A nanobody against a structural head protein

The starting design was a 120-residue nanobody that sat against its target, a structural head protein, using all three CDR loops and part of its framework. The structures and binding outcomes described here were all computed, not measured.

Target sequence, possibly one domain of the protein: MNSLAYKTTVVFGKTYRVTGNKAFISILDSRGNICFELNIAEKKACQPCNNFRRYCSGIGIAPGDLIKKILNSVN

Starting nanobody: QLQLVESGGGLVQPGGSLRLSCEASGFTSGFSLSGWYRQAPGKQRELVAYILRAGLANYADSVKGRFTISRDNAKNTVYLQMNSLRPEDTAIYYCAKMDLDSDGWTFLYWGKGTPVTVSS

Structure prediction before any mutation:
């Protein structure tokens, strides 16, 4: 993977990075862990990571809803 | 009910330009990701470009520098400006939009396609 353009956003007080290239779009947390990844070429999502799912459960939000908030909030 | 309608395709000479449009109707929520794919006869469908609602965009290497994807959120429309067209750009161009369910799985919607022919 070549160098990736990214944008950052803050949702519910946590910082996320949204990055992408011709193959993937990814949401990373502030530590660089993958929260969610979409295979653009195959139009298939990878499942949200277990840690991200646990975080969502702990704050009472569905993982897809948080992913949408993150993707819609980047500038 | 849910529809994506592509327009703007046609016959053009090499070096020419076309602007494709993809108008969404029947959608009740905004999509986070919109894209253009293309399929030449006998080949697999391939990504051309995608754009997030907020404007982050990426392109296939074969079109970078020649094509520009943009969006007008007020009109729920995504555009593909195609410049310096080459015969190898000949394909049916499909608009696509992604949505997610509450578990993070994706639903992908396709338009019917608009043909583009680049020929002398």
């Amino acid at each position: 993977m070549n160098s990736l353009a990214y944008k950052t956003t803050v949702v519910f007080g946590k910082t996320y990075r949204v990055t992408g290239n011709k193959a993937f779009i990814s949401i990373l947390d502030s530590r660089g862990n993958i929260c969610f990844e979409l295979n653009i070429a195959e139009k298939k999502a990878c499942q949200p990571c277990n840690n991200f799912r646990r975080y969502c459960s702990g704050i009472g939000i569905a993982p897809g809803d948080l992913i949408k908030k993150i993707l819609n909030s980047v500038n | 009910q849910l529809q994506l309608v592509e327009s703007g395709g046609g016959l053009v000479q090499p070096g020419g330009s076309l602007r494709l449009s993809c108008e969404a109707s029947g959608f009740t929520s905004g999509f986070s990701l919109s894209g253009w794919y293309r399929q030449a006869p006998g080949k697999q469908r391939e990504l051309v470009a995608y754009i997030l609602r907020a404007g982050l965009a990426n392109y296939a290497d074969s079109v970078k520098g020649r094509f520009t994807i943009s969006r007008d959120n007020a009109k729920n429309t995504v555009y593909l400006q195609m410049n310096s067209l080459r015969p190898e750009d000949t394909a049916i161009y499909y608009c696509a939009k992604m949505d997610l369910d509450s578990d993070g799985w994706t639903f992908l919607y396709w338009g019917k396609g608009t043909p583009v022919t680049v020929s002398s």

Numbering runs sequentially along each chain rather than following an antibody scheme. The binder's Y50, M98 and L100 covered a hydrophobic surface that included target I25, L38, I40 and I67. Framework Y37 and W110 leaned on target K43, while binder D61 and D99 formed salt bridges with target K22 and K68, respectively.

1. L33F/L52Y enlarged two leucines: L33 in CDR1 grazed target L38 and I40, and L52 in CDR2 grazed target V18, I25 and V74. The prediction suggested poorer binding than for the starting design. No reliable pose emerged, so crowding by the aromatic rings is only a guess.

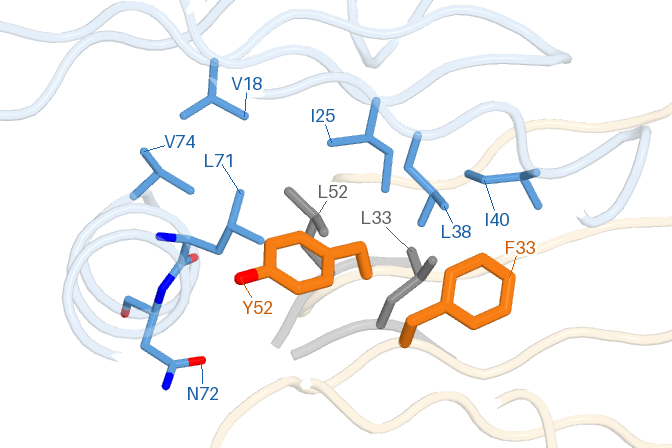
L33F/L52Y, with old side chains gray, new ones orange and target residues, including I25, I40 and V74, blue. Dashes in these pictures mark polar contacts in a single prediction; the text counts only contacts that most of the models share.

2. L52I/D101G changed the same CDR2 leucine and a CDR3 aspartate that brushed target G64. The computed verdict was essentially no change, and the starting design remained the current lead. Both replacements kept the same light contacts, which probably explains the indifference.

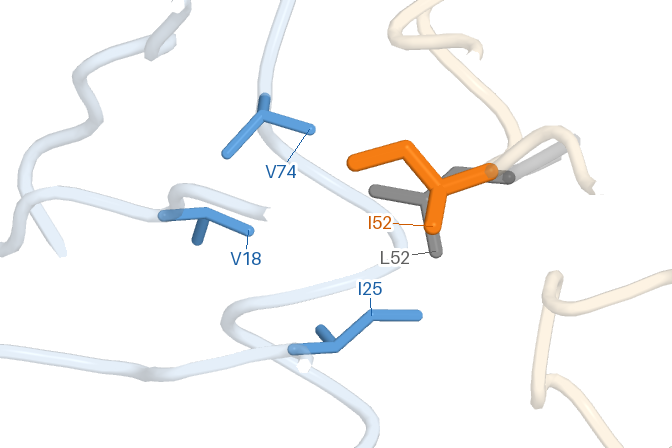
L52I beside target V18, I25 and V74.

3. Y50K/L52N replaced L52 along with Y50, which lay against target I25 and I40 and hydrogen-bonded to the target N21 backbone. As a result, predicted affinity decreased. The mutant could not be placed with confidence; a charge and an amide presumably suited this hydrophobic patch poorly.

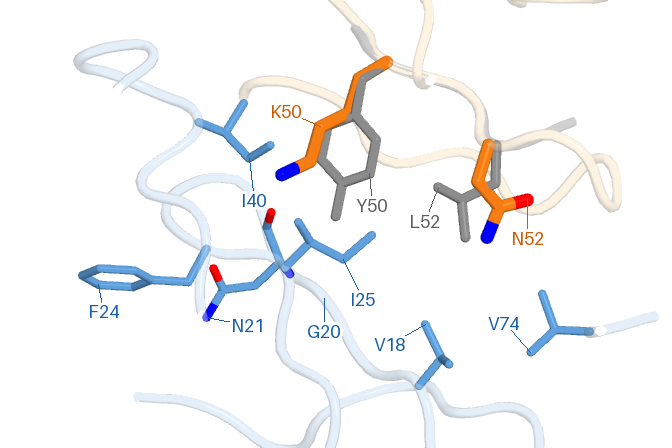
Y50K/L52N laid onto the earlier design's pose, near target N21, I25 and I40.

4. G30D/W105H altered a CDR1 glycine with no lasting contact and a CDR3 tryptophan resting on target Q47. The modelled outcome was a gain in binding, making this mutant the current lead. H105 hydrogen-bonded to target Q47, binder L100 picked up target F36, and D30 had no steady partner. A polar ring may have suited the glutamine better, though neither swap was tested alone.

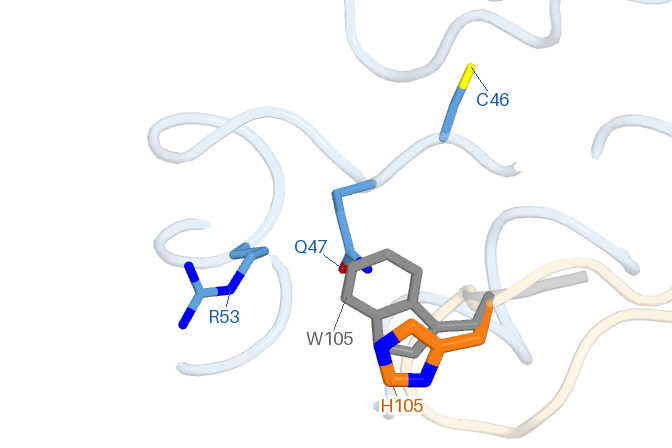
W105H with target C46, Q47 and R53.

5. M98F/T106L changed two CDR3 residues, which in the current lead touched target L38 and A45, respectively. I read the prediction as a gain for binding, and both swaps were carried forward. F98 met target I40 and K43, L106 lay across target L38, K43 and K44, and CDR1 gained contacts with target K68, L71 and N72. Better nonpolar coverage, perhaps including the lysines' aliphatic stems, likely outweighed the loss of H105's hydrogen bond.

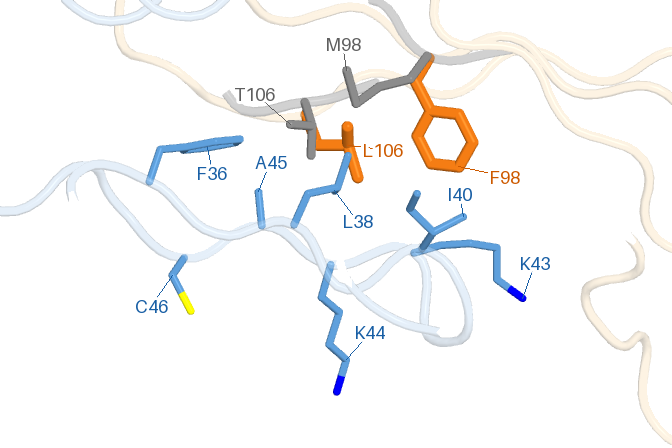
M98F/T106L among target L38, I40, K43 and K44.

6. N58T/L100E replaced CDR2's N58, which touched target N21, and CDR3's L100, which nestled against target F36, I67 and K68. Modelled binding came out far weaker than for the current lead. There was no trustworthy pose, but I suspect the cost of burying a carboxylate against phenylalanine and isoleucine.

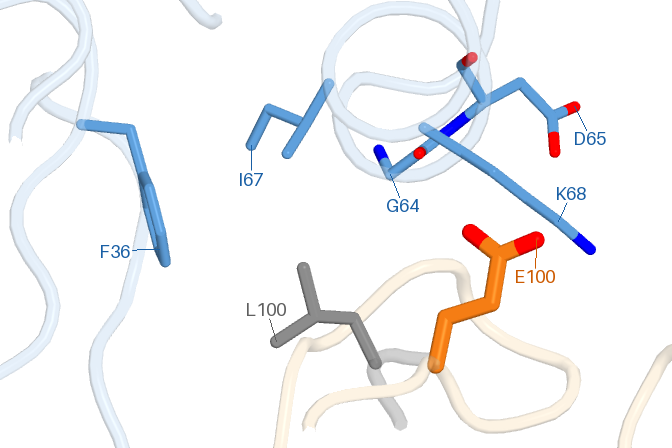
L100E near target F36, I67 and K68.

7. Y50M/R53S removed the tyrosine spanning target N21, I25 and I40, and a CDR2 arginine leaning on target N72. The calculation suggested poorer binding. M50 kept only target I40, while S53 found a hydrogen bond to the target V74 backbone. Losing the tyrosine's ring and hydrogen bonds probably cost more than the serine returned.

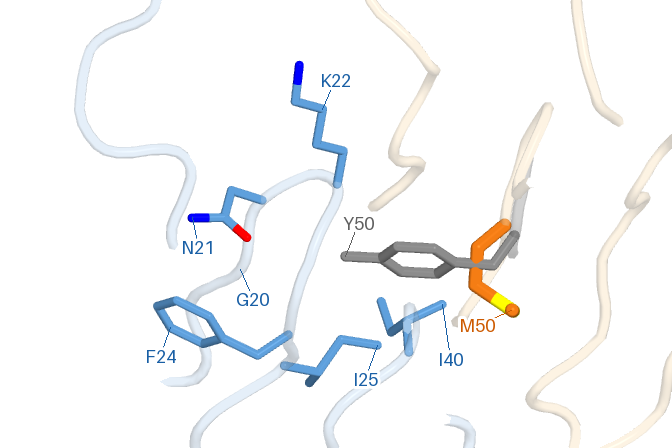
Y50M with target N21, F24, I25 and I40.

8. S32I/F98S changed a CDR1 serine that now only skimmed target N72, and the phenylalanine on target I40 and K43. The predicted verdict was impaired binding. I32 reached target K68, but S98 held nothing steadily, and binder D30 and F31 lost their contacts with the target helix. Either the missing ring or the disturbed CDR1 could have been responsible.

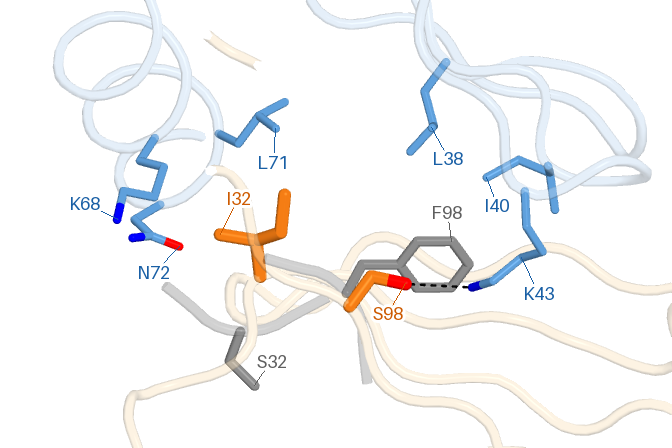
S32I/F98S with target I40, K43, K68 and N72.

9. A54V/D101P replaced a CDR2 alanine against target N75 and the aspartate brushing target G64. Computed affinity fell as a result. V54 moved to target N72, P101 made only glancing contacts, and binder D99 lost its salt bridge to target K68. Proline may have distorted CDR3, since F98 also slid from target I40 and K43 to L38.

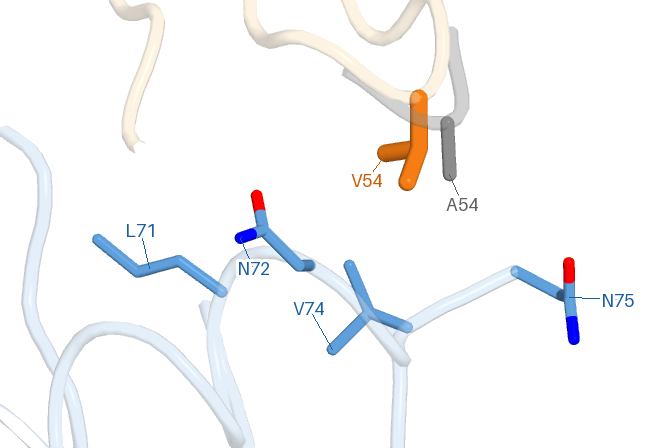
A54V beside target N72, V74 and N75.

10. R53S/G104A changed the arginine on target N72 and a CDR3 glycine loosely adjoining target F36, A45 and G64. The predicted outcome was a gain in binding, and this mutant became the current lead. S53 hydrogen-bonded to the backbone of target L71, N72 and V74, while A104 rested on target P48. The small hydroxyl plausibly capped the end of the target helix and the methyl filled a gap, though their contributions cannot be separated.

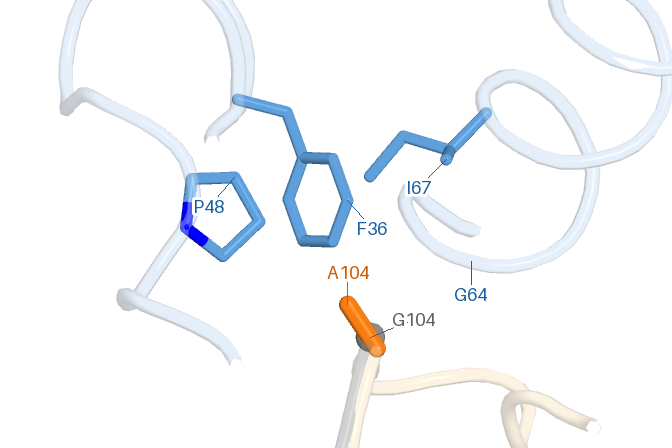
G104A with target F36, P48, G64 and I67.

11. S102Y/L106D replaced a CDR3 serine, bonded backbone to backbone with target G64, and the leucine across target L38, K43 and K44. As I read the model, this was a large loss for binding. Y102 kept the backbone bond and added target A62. D106 bonded to the target A45 backbone but left L38 and K43, suggesting that nonpolar coverage mattered more here than offering the lysines an acid.

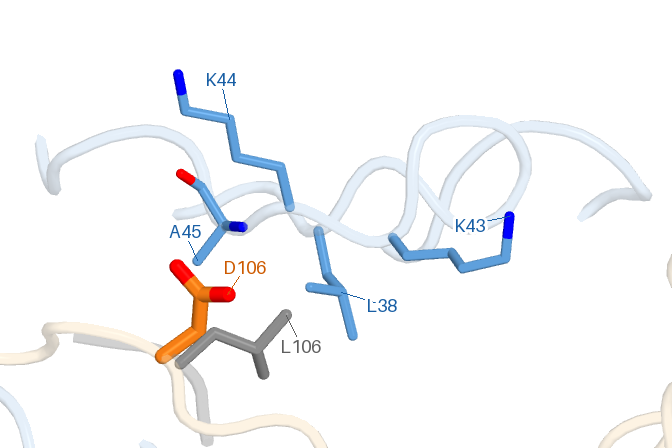
L106D against target L38, K43, K44 and A45.

12. Y50W/H105L changed the tyrosine on target N21, I25 and I40, and a histidine by now scarcely reaching target Q47. Predicted binding came out weaker than for the current lead. W50 preserved the hydrogen bond and both isoleucine contacts, while L105 found no stable partner. Binder L52 and S53 let go of target L71, so the larger ring may have nudged CDR2.

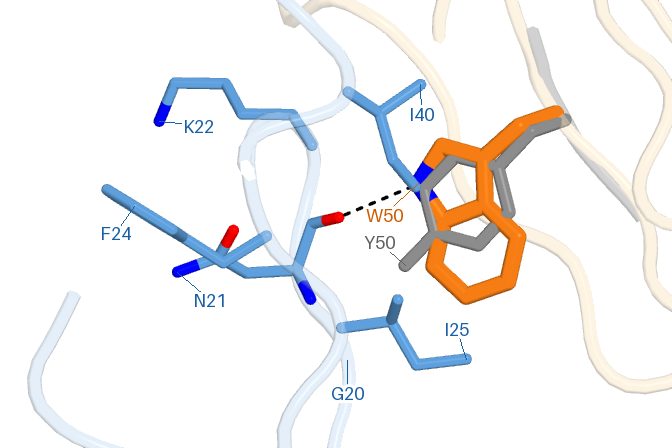
Y50W with target G20, N21, I25 and I40.

13. Y50M/A104E replaced that same tyrosine and the alanine on target P48. Modelling suggested much poorer binding. E104 touched target P48 and P63 and formed a salt bridge with the target's R53, but M50 again held only target I40. The new ion pair apparently could not make up for the tyrosine, and partly burying glutamate may have added its own cost.

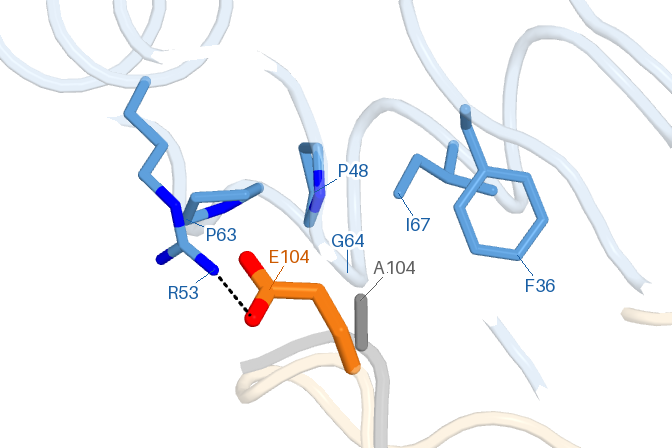
A104E near target P48, R53 and P63.

14. L100W/S102I changed the leucine on target F36, I67 and K68, and the serine bonded to target G64. The computed verdict was impairment. W100 contacted target F36, I67 and L71, I102 added target A62, and both backbone hydrogen bonds survived. However, binder D30 and F31 came away from the target helix, perhaps displaced by the bulky indole.

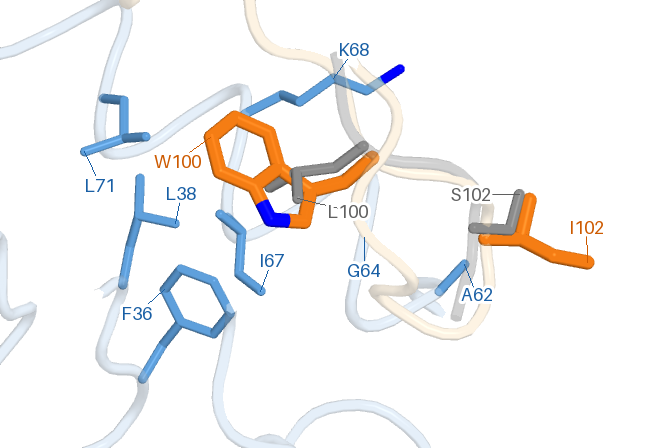
L100W/S102I with target F36, A62, G64, I67 and L71.

15. F98N/S102T replaced the phenylalanine on target I40 and, again, the serine at target G64. Predicted affinity dropped sharply as a result. T102 retained the backbone bond, whereas N98 made no persistent contact and binder L33 also lost target I40. As with F98S, exposing that hydrophobic surface seems the likelier cause.

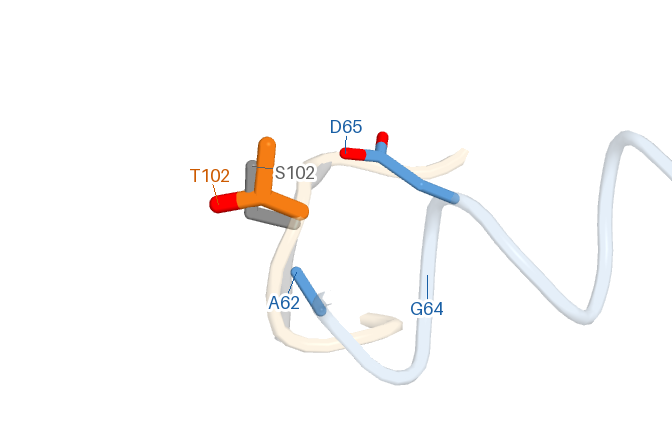
S102T beside target A62, G64 and D65.

16. S53R/L106V changed the serine bonded to target L71, N72 and V74, and the leucine on target L38, K43 and K44. The modelled outcome was a large loss of binding. Binder R53 merely leaned on target N72, and V106 touched target L38 and A45 but neither lysine. Lost hydrogen bonds and shorter reach probably both contributed.

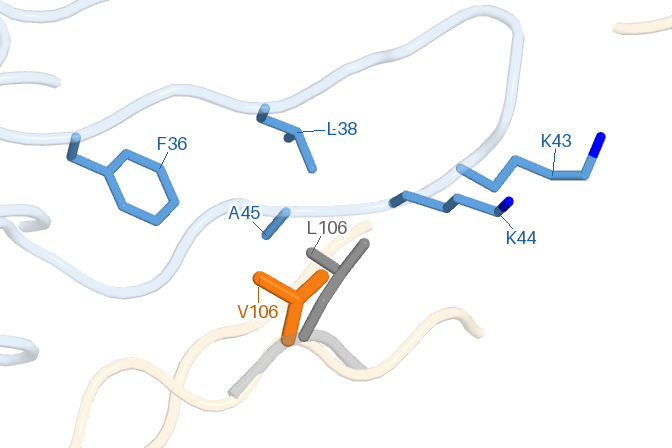
L106V with target L38, K43, K44 and A45.

The best design overall was mutant 10, carrying G30D/R53S/M98F/G104A/W105H/T106L. It was predicted to bind far better than the starting design, with moderate confidence in the modelled interface.

Final nanobody: QLQLVESGGGLVQPGGSLRLSCEASGFTSDFSLSGWYRQAPGKQRELVAYILSAGLANYADSVKGRFTISRDNAKNTVYLQMNSLRPEDTAIYYCAKFDLDSDAHLFLYWGKGTPVTVSS

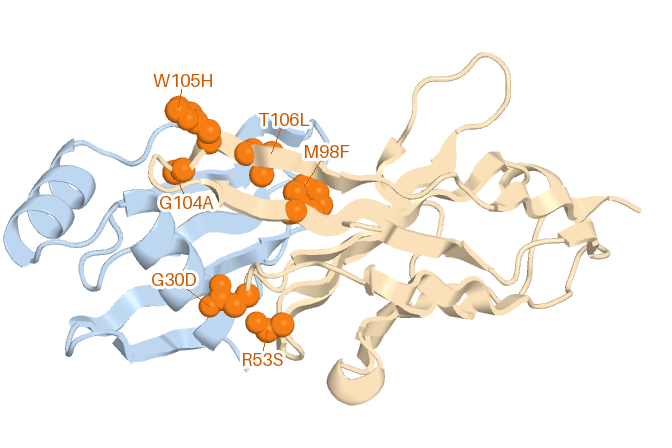
The final complex, with the target pale blue, the binder pale orange and side chains that differ from the start as orange spheres.

Because swaps came in pairs, the preferences of single positions remain inferences. The predictions favor a closely fitted hydrophobic centre on the binder: tyrosine at 50 to cover target I25 and I40 and bond to the N21 backbone, phenylalanine at 98 on target I40, leucine at 100 against target F36 and I67, and leucine at 106 spanning target L38, K43 and K44. Around it they favor small residues, with serine at 53 for the end of the target helix and alanine at 104 for target P48. The best model also kept the framework contacts, CDR1's hold on the helix, and the salt bridges from binder D61 and D99.

The predictions argue against charged or small polar side chains at binder 50, 98, 100 and 106, methionine at 50, tryptophan at 50 or 100, and, more tentatively, proline at 101 or aromatics at 33 and 52. A new contact at the rim generally did not compensate for losing one at the centre.